Engineer: The target is a bacterial STAS domain-containing protein: MSLKTRNKDGILIFDIDGDDLATFKDDLRIIIEEAAKKTNKIIINLKELQNINSHLIGVISSSKRMLSGLHGDLVVINASEKIQNIFKVVHLDKIIKITTSESEAVSYLKKI

The starting nanobody, numbered sequentially along its chain, is: QVQLQESGGGLVQAGGSLRLSCATSTHLSRIYKVAWFRQAPGKEREFVAVLNLIIDLTDYANSVKNRFTISRDNAKNTVYLQMNSLKPEDTAVYYCAAILLSEIAASGGRFTNWGQGTQVTVSS

This is the structural model for those sequences.
Amino acid sequence: MSLKTRNKDGILIFDIDGDDLATFKDDLRIIIEEAAKKTNKIIINLKELQNINSHLIGVISSSKRMLSGLHGDLVVINASEKIQNIFKVVHLDKIIKITTSESEAVSYLKKI
Amino acid sequence: QVQLQESGGGLVQAGGSLRLSCATSTHLSRIYKVAWFRQAPGKEREFVAVLNLIIDLTDYANSVKNRFTISRDNAKNTVYLQMNSLKPEDTAVYYCAAILLSEIAASGGRFTNWGQGTQVTVSS
């Protein structure tokens, strides 16, 4: 499993690839919790993620709550149509900003 | 599991510098954290420095802050400890240790992969 990160103007971007990350229960949550010591503004890029499960959905949801408590936010970008439909079913789309534009996500996070 | 091999230890005069290397048997992108610990004769092993390779977050023991710098070279699969302004009190066996990405939750924050150590001796 490989997890890539990028930093853009104080915003940390996680490029999620490989379905194996979705099967490692708390690995991403632990990484994001430590990242919160550095920044309260995070983007999760799902461009290379083919499948999602309830554990990853839970990590995204709980990380959003944590970052909001630090006066920041979490944005999801590039989720597939399949994954976006799953977000809709579980109402995550009502809690989290979801977009297909990294530049839009960065601009949004810079203003908050 | 990952193999870790330290190098760069030796004898140095007080006020001098050394750079330790921790070569890893896997690409650094598969590693969550690499840390340096040290153990002087008759003492418990103590934390020196840590690098979170995913987010580039570093932390240091108070005794080495502003003198030691942890860094990495992804192309060489190597993490470094640059030790400046060395003191006799820095004399120890230095160990590198790692937590793999696959081990994050299971490790409970404990380092499970260790090198064999390299001796650093600082003389006056």

Analyst: All structures and binding effects here come from computation rather than measurement.

Engineer: The first round makes I55->V in the nanobody's CDR2. What happens?

Analyst: It is predicted to weaken binding. I55 lies against the target's L12, E34 and A35 and forms a backbone hydrogen bond with K38. With valine, one carbon smaller, no reliable pose emerges, so the starting sequence remains the working design.

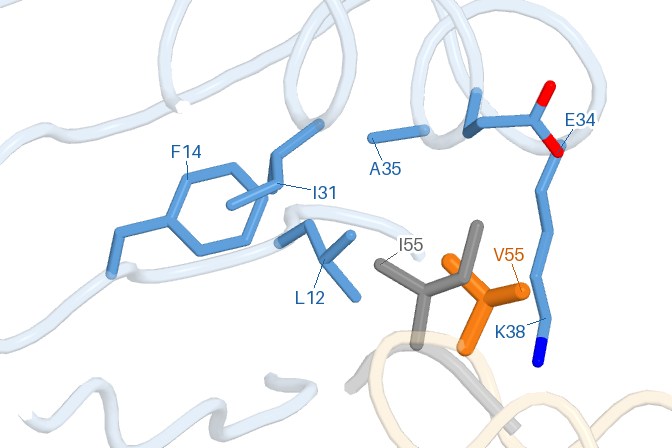
I55->V near target L12, E34, A35 and K38, with the old side chain gray, the new one orange and target residues blue. Throughout, dashed lines are the polar contacts of just the one model drawn; a bond that most other predictions lack is treated as absent in the text.

Engineer: What about Y32->T in CDR1?

Analyst: That is expected to hurt, and we keep tyrosine. Y32 rests against target I31 and hydrogen-bonds to E34, while the threonine variant has no dependable placement. Threonine also carries a hydroxyl, but probably lacks the reach to do both jobs.

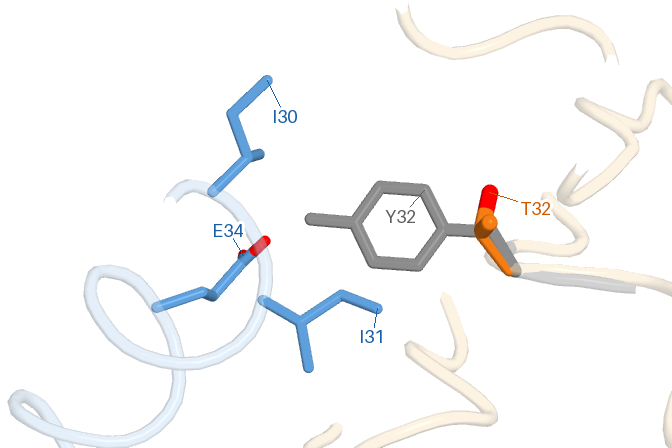
Y32->T laid onto the earlier pose, with target I30, I31 and E34.

Engineer: And L101->I in CDR3?

Analyst: Predicted binding is essentially unchanged, so leucine stays. It only grazes the target's M1, S2, L3, D27 and I31. Isoleucine settles more closely against the first three, but the two similarly hydrophobic isomers appear to serve equally well.

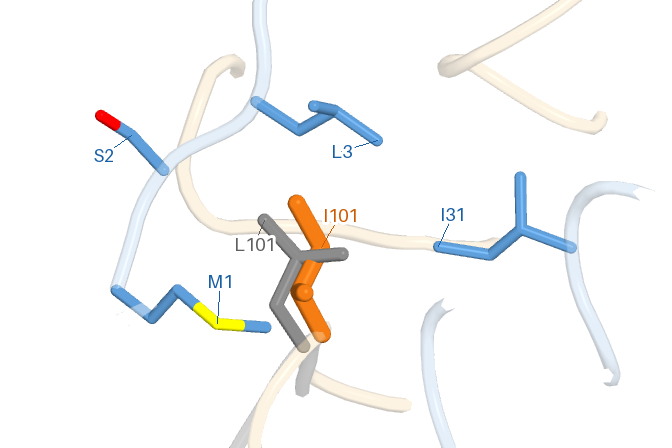
L101->I beside target M1, S2, L3 and I31.

Engineer: How does I54->V in CDR2 fare?

Analyst: It gives a predicted gain and enters the working design. Valine retains isoleucine's backbone hydrogen bond to target T5 and adds contact with I31. Elsewhere, binder L57 picks up target K38, while binder A105 loses its backbone hydrogen bond to D27. The smaller side chain may let CDR2 sit more snugly.

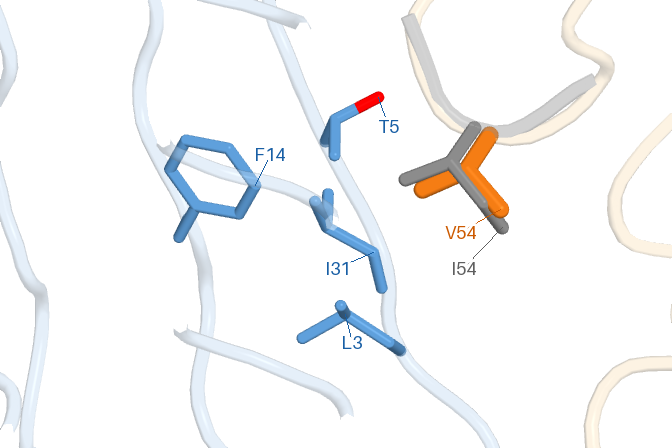
I54->V among target L3, T5, F14 and I31.

Engineer: What does A105->P do in CDR3?

Analyst: The predicted loss is large, so alanine stays. A105 just brushes target D27 and I30, yet with proline the binder finds no convincing pose. Proline restricts the backbone and has no amide hydrogen to donate, either of which could upset the loop's fit beside D27.

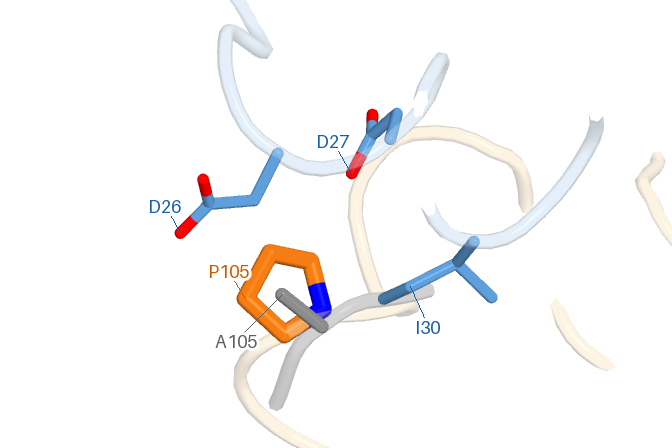
A105->P beside target D26, D27 and I30.

Engineer: And S102->G, in the same loop?

Analyst: This is predicted to strengthen binding, and we carry it forward. Serine has no consistent contact with the target, whereas glycine makes a backbone hydrogen bond to D27. Binder A105 regains its own bond to D27, though L57 loses target K38. Glycine's flexibility may help this version of the loop face the carboxylate.

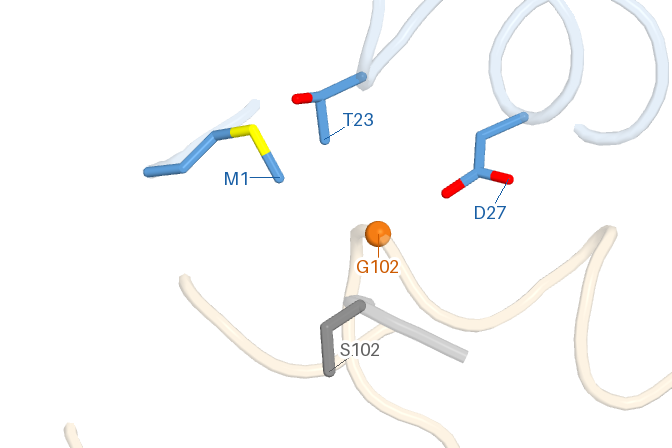
S102->G with target M1, T23 and D27.

Engineer: What comes of D56->E in CDR2?

Analyst: It is predicted to be harmless, but brings no benefit and is not adopted. Aspartate only skims target K38, and the longer glutamate makes no lasting contact. A nearby opposite charge does not guarantee a salt bridge.

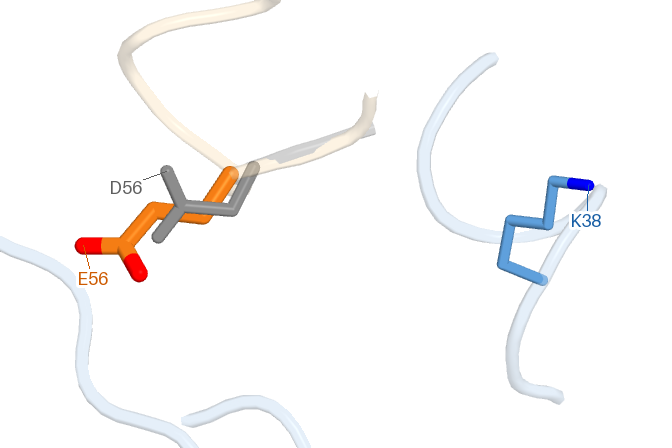
D56->E near target K38.

Engineer: Suppose CDR1 takes S29->Q and K33->Y together?

Analyst: Predicted binding is reduced, and neither is kept. Binder S29 lightly touches target M1, S2 and L3, and glutamine just the first two. K33 forms a salt bridge with target E34, which tyrosine replaces with a hydrogen bond. Losing the charge pair is a plausible cause, but the two mutations' effects cannot be separated.

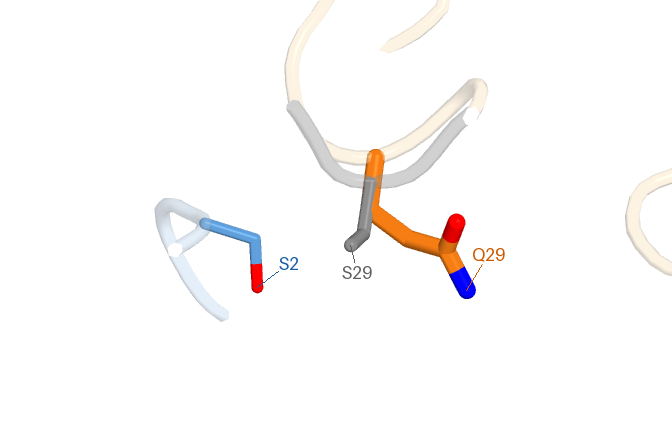
S29->Q beside target S2.

Engineer: What about I55->V again, now with I104->V in CDR3?

Analyst: The pair is expected to help, and both join the working design. V55 sits against target A35 and K38, giving up isoleucine's contacts with L12 and E34 and its backbone bond to K38. V104 keeps isoleucine's contacts with target D27, I30 and I31 and adds a backbone hydrogen bond to D27.

Binder S29 and R30 also come to lie against target K4, and S29 forms a backbone-to-backbone hydrogen bond with T5 as V54 loses its bond there. This suggests that the binder settles differently across the site. Neither mutation can be credited alone, and since I55->V was a predicted loss earlier, its effect may depend on its neighbors.

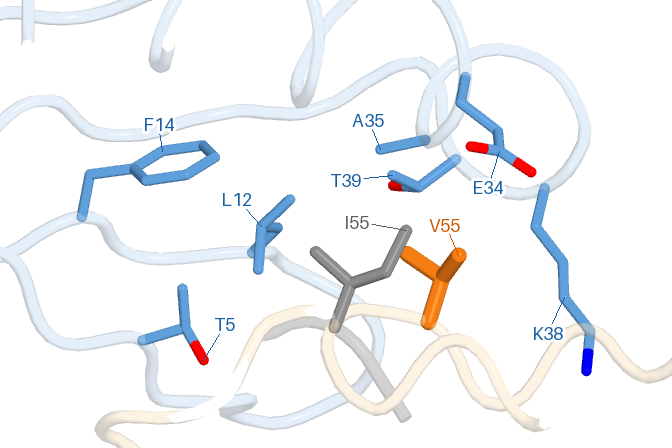
I55->V among target T5, L12, F14, E34, A35, K38 and T39.

Engineer: How does Y32->V in CDR1 turn out?

Analyst: It is predicted to be very harmful and is dropped. Tyrosine still covers target I31 and hydrogen-bonds to E34, while valine yields no trustworthy pose. Taken with threonine, this suggests that a short side chain, polar or not, cannot replace the ring and its distant hydroxyl.

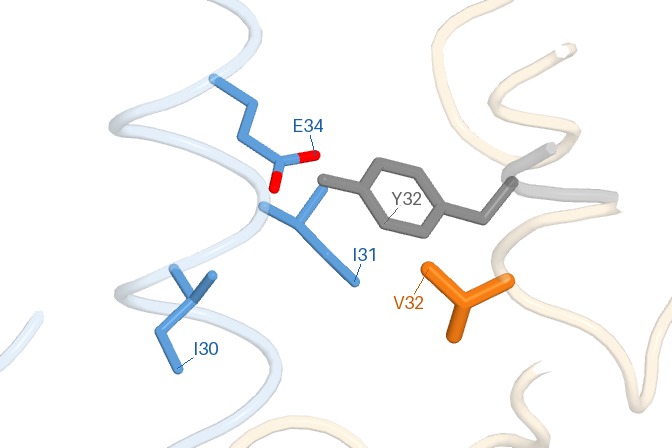
Y32->V with target I30, I31 and E34.

Engineer: And L101->G in CDR3?

Analyst: That is a predicted loss, so we retain leucine. By now it nestles against target L3, K4 and I31, whereas glycine only grazes M1, L3, D27 and I31. Binder S29 gains a backbone hydrogen bond to T5, evidently without compensating. Since isoleucine was tolerated, hydrophobic bulk seems to matter more than exact branching.

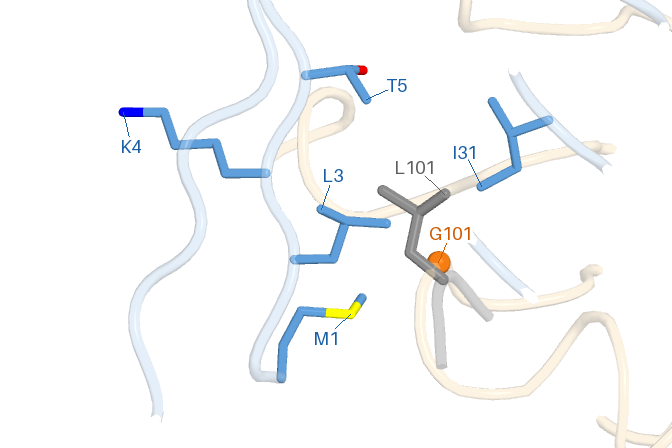
L101->G near target M1, L3, K4, T5 and I31.

Engineer: What happens with R30->L in CDR1?

Analyst: It is expected to hurt badly, and arginine stays. Binder R30 hydrogen-bonds to target S2 and lies along K4, but the leucine variant cannot be placed with confidence. Leucine offers a nonpolar surface, yet probably misses arginine's reach and polar tip.

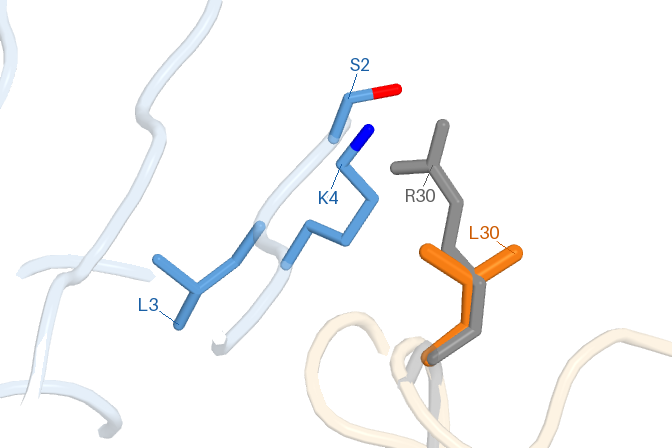
R30->L laid onto the earlier pose, with target S2, L3 and K4.

Engineer: What if CDR3 reverts with G102->S?

Analyst: Predicted binding is about the same, and the working design keeps glycine. Its backbone hydrogen bond to target D27 gives way to a faint touch from serine. The contacts do not explain why this costs nothing now, but glycine's earlier advantage appears to depend on the surrounding sequence.

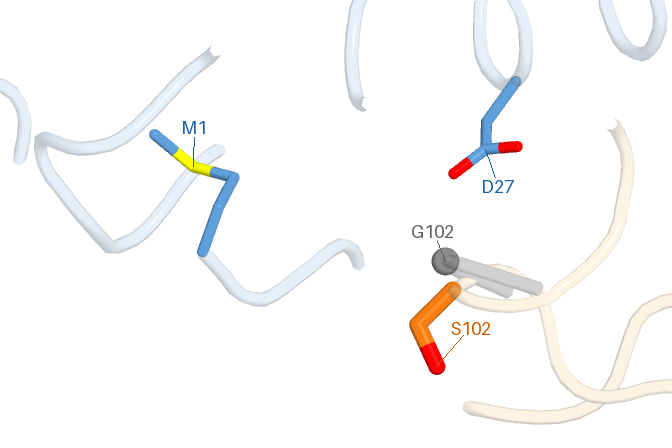
G102->S beside target M1 and D27.

Engineer: How about R30->V in CDR1 with L57->T in CDR2?

Analyst: Together they are predicted to weaken binding sharply, and both are discarded. R30 engages target S2 and K4, and L57 lies across E34, K37 and K38. With both shortened, no credible pose remains. Either could be responsible, though the result agrees with the earlier cost of replacing arginine.

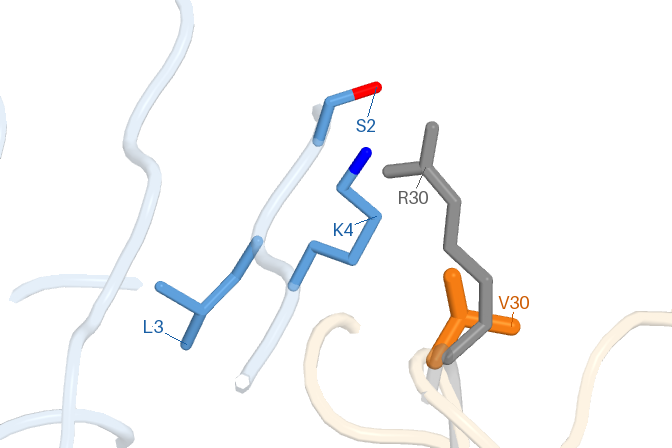
R30->V laid onto the earlier pose, with target S2, L3 and K4.

Engineer: And V54->I with L57->I, both in CDR2?

Analyst: That brings a large predicted loss, so neither is carried forward. V54 fits against target T5, L12 and I31, while isoleucine makes only a backbone hydrogen bond to T5. I57 keeps target K38 but loses leucine's contacts with E34 and K37. Binder S29 and R30 also lose K4, and S29 its backbone pairing with T5. Small shape changes seem to shift the wider interface, though we cannot say which mutation does it.

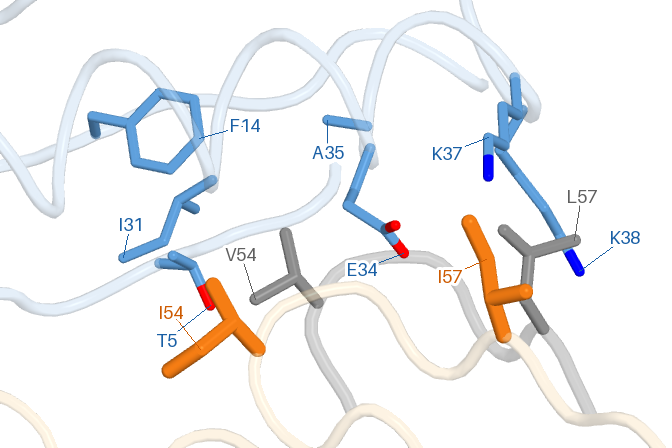
V54->I and L57->I with target T5, F14, I31, E34, A35, K37 and K38.

Engineer: What does L57->R do by itself?

Analyst: Predicted binding is greatly reduced, and leucine stays. It lies against target E34, K37 and K38, whereas the arginine variant has no reliable pose. Arginine could in principle pair with E34, but it brings positive charge toward two lysines, whose carbon stems probably suit leucine better.

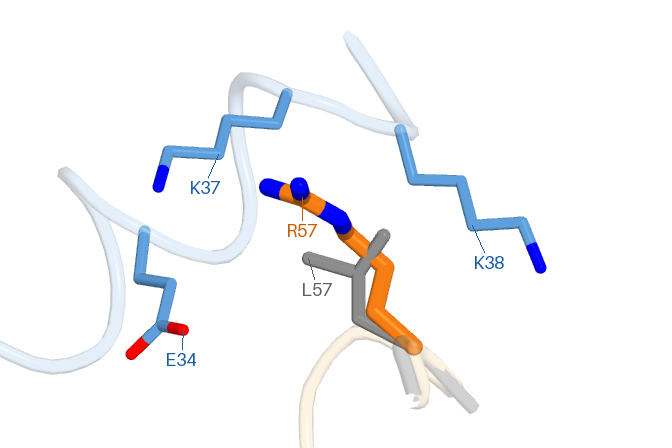
L57->R laid onto the earlier pose, with target E34, K37 and K38.

Engineer: And V55->Y in CDR2?

Analyst: It is expected to hurt considerably and is not kept. Valine sits against target A35 and K38, but with tyrosine the binder adopts a different pose, in which the ring meets target D26. The original site probably lacks room for an aromatic side chain.

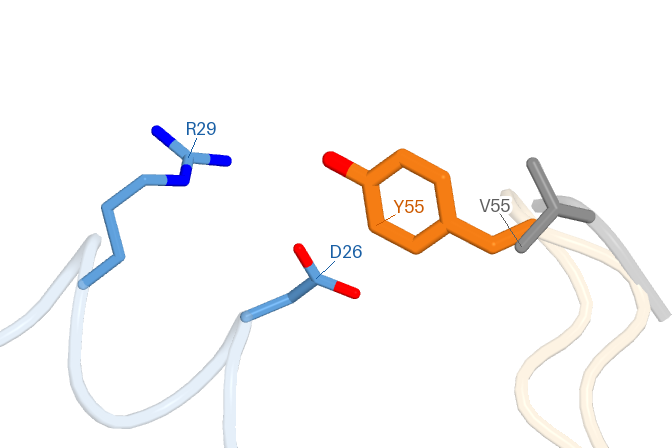
V55->Y with the old binder laid onto the new pose, near target D26 and R29.

Engineer: Which design comes out best overall?

Analyst: The one carrying I54->V, I55->V, S102->G and I104->V. Its predicted binding is much improved over the start, and the modelled interface is moderately confident. Its sequence is: QVQLQESGGGLVQAGGSLRLSCATSTHLSRIYKVAWFRQAPGKEREFVAVLNLVVDLTDYANSVKNRFTISRDNAKNTVYLQMNSLKPEDTAVYYCAAILLGEVAASGGRFTNWGQGTQVTVSS

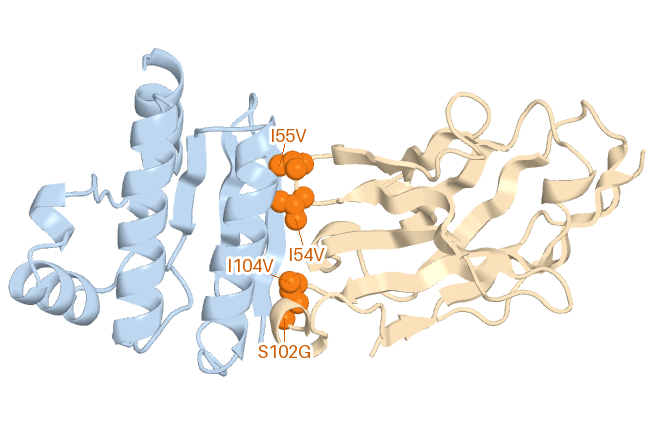
The whole final complex, with the target pale blue, the binder pale orange and side chains that differ from the start as orange spheres.

Engineer: So what does this target want from a binder?

Analyst: The predictions favor contact with both its N-terminal strand and the helical face from D26 to K38. On the strand, binder S29 pairs its backbone with target T5, and a long, polar R30 reaches S2 and K4. A bulky aliphatic residue at binder position 101, leucine or isoleucine, covers target L3.

On the helix, the favored arrangement has binder Y32 spanning target I31 and E34, with a positive K33 pairing with E34. In CDR2, compact valines at 54 and 55 fit against target L12, I31 and A35, while L57 lies across E34, K37 and K38. In CDR3, the backbone of residues 102 to 105 hydrogen-bonds to target D27, and V104 meets I30 and I31.

The predictions argue against short side chains at binder position 32, aliphatic replacements for R30, glycine at 101, proline at 105, tyrosine at 55 and arginine at 57. Positions 56 and 102 look more forgiving. Even a one-carbon change is best judged in the sequence that will carry it.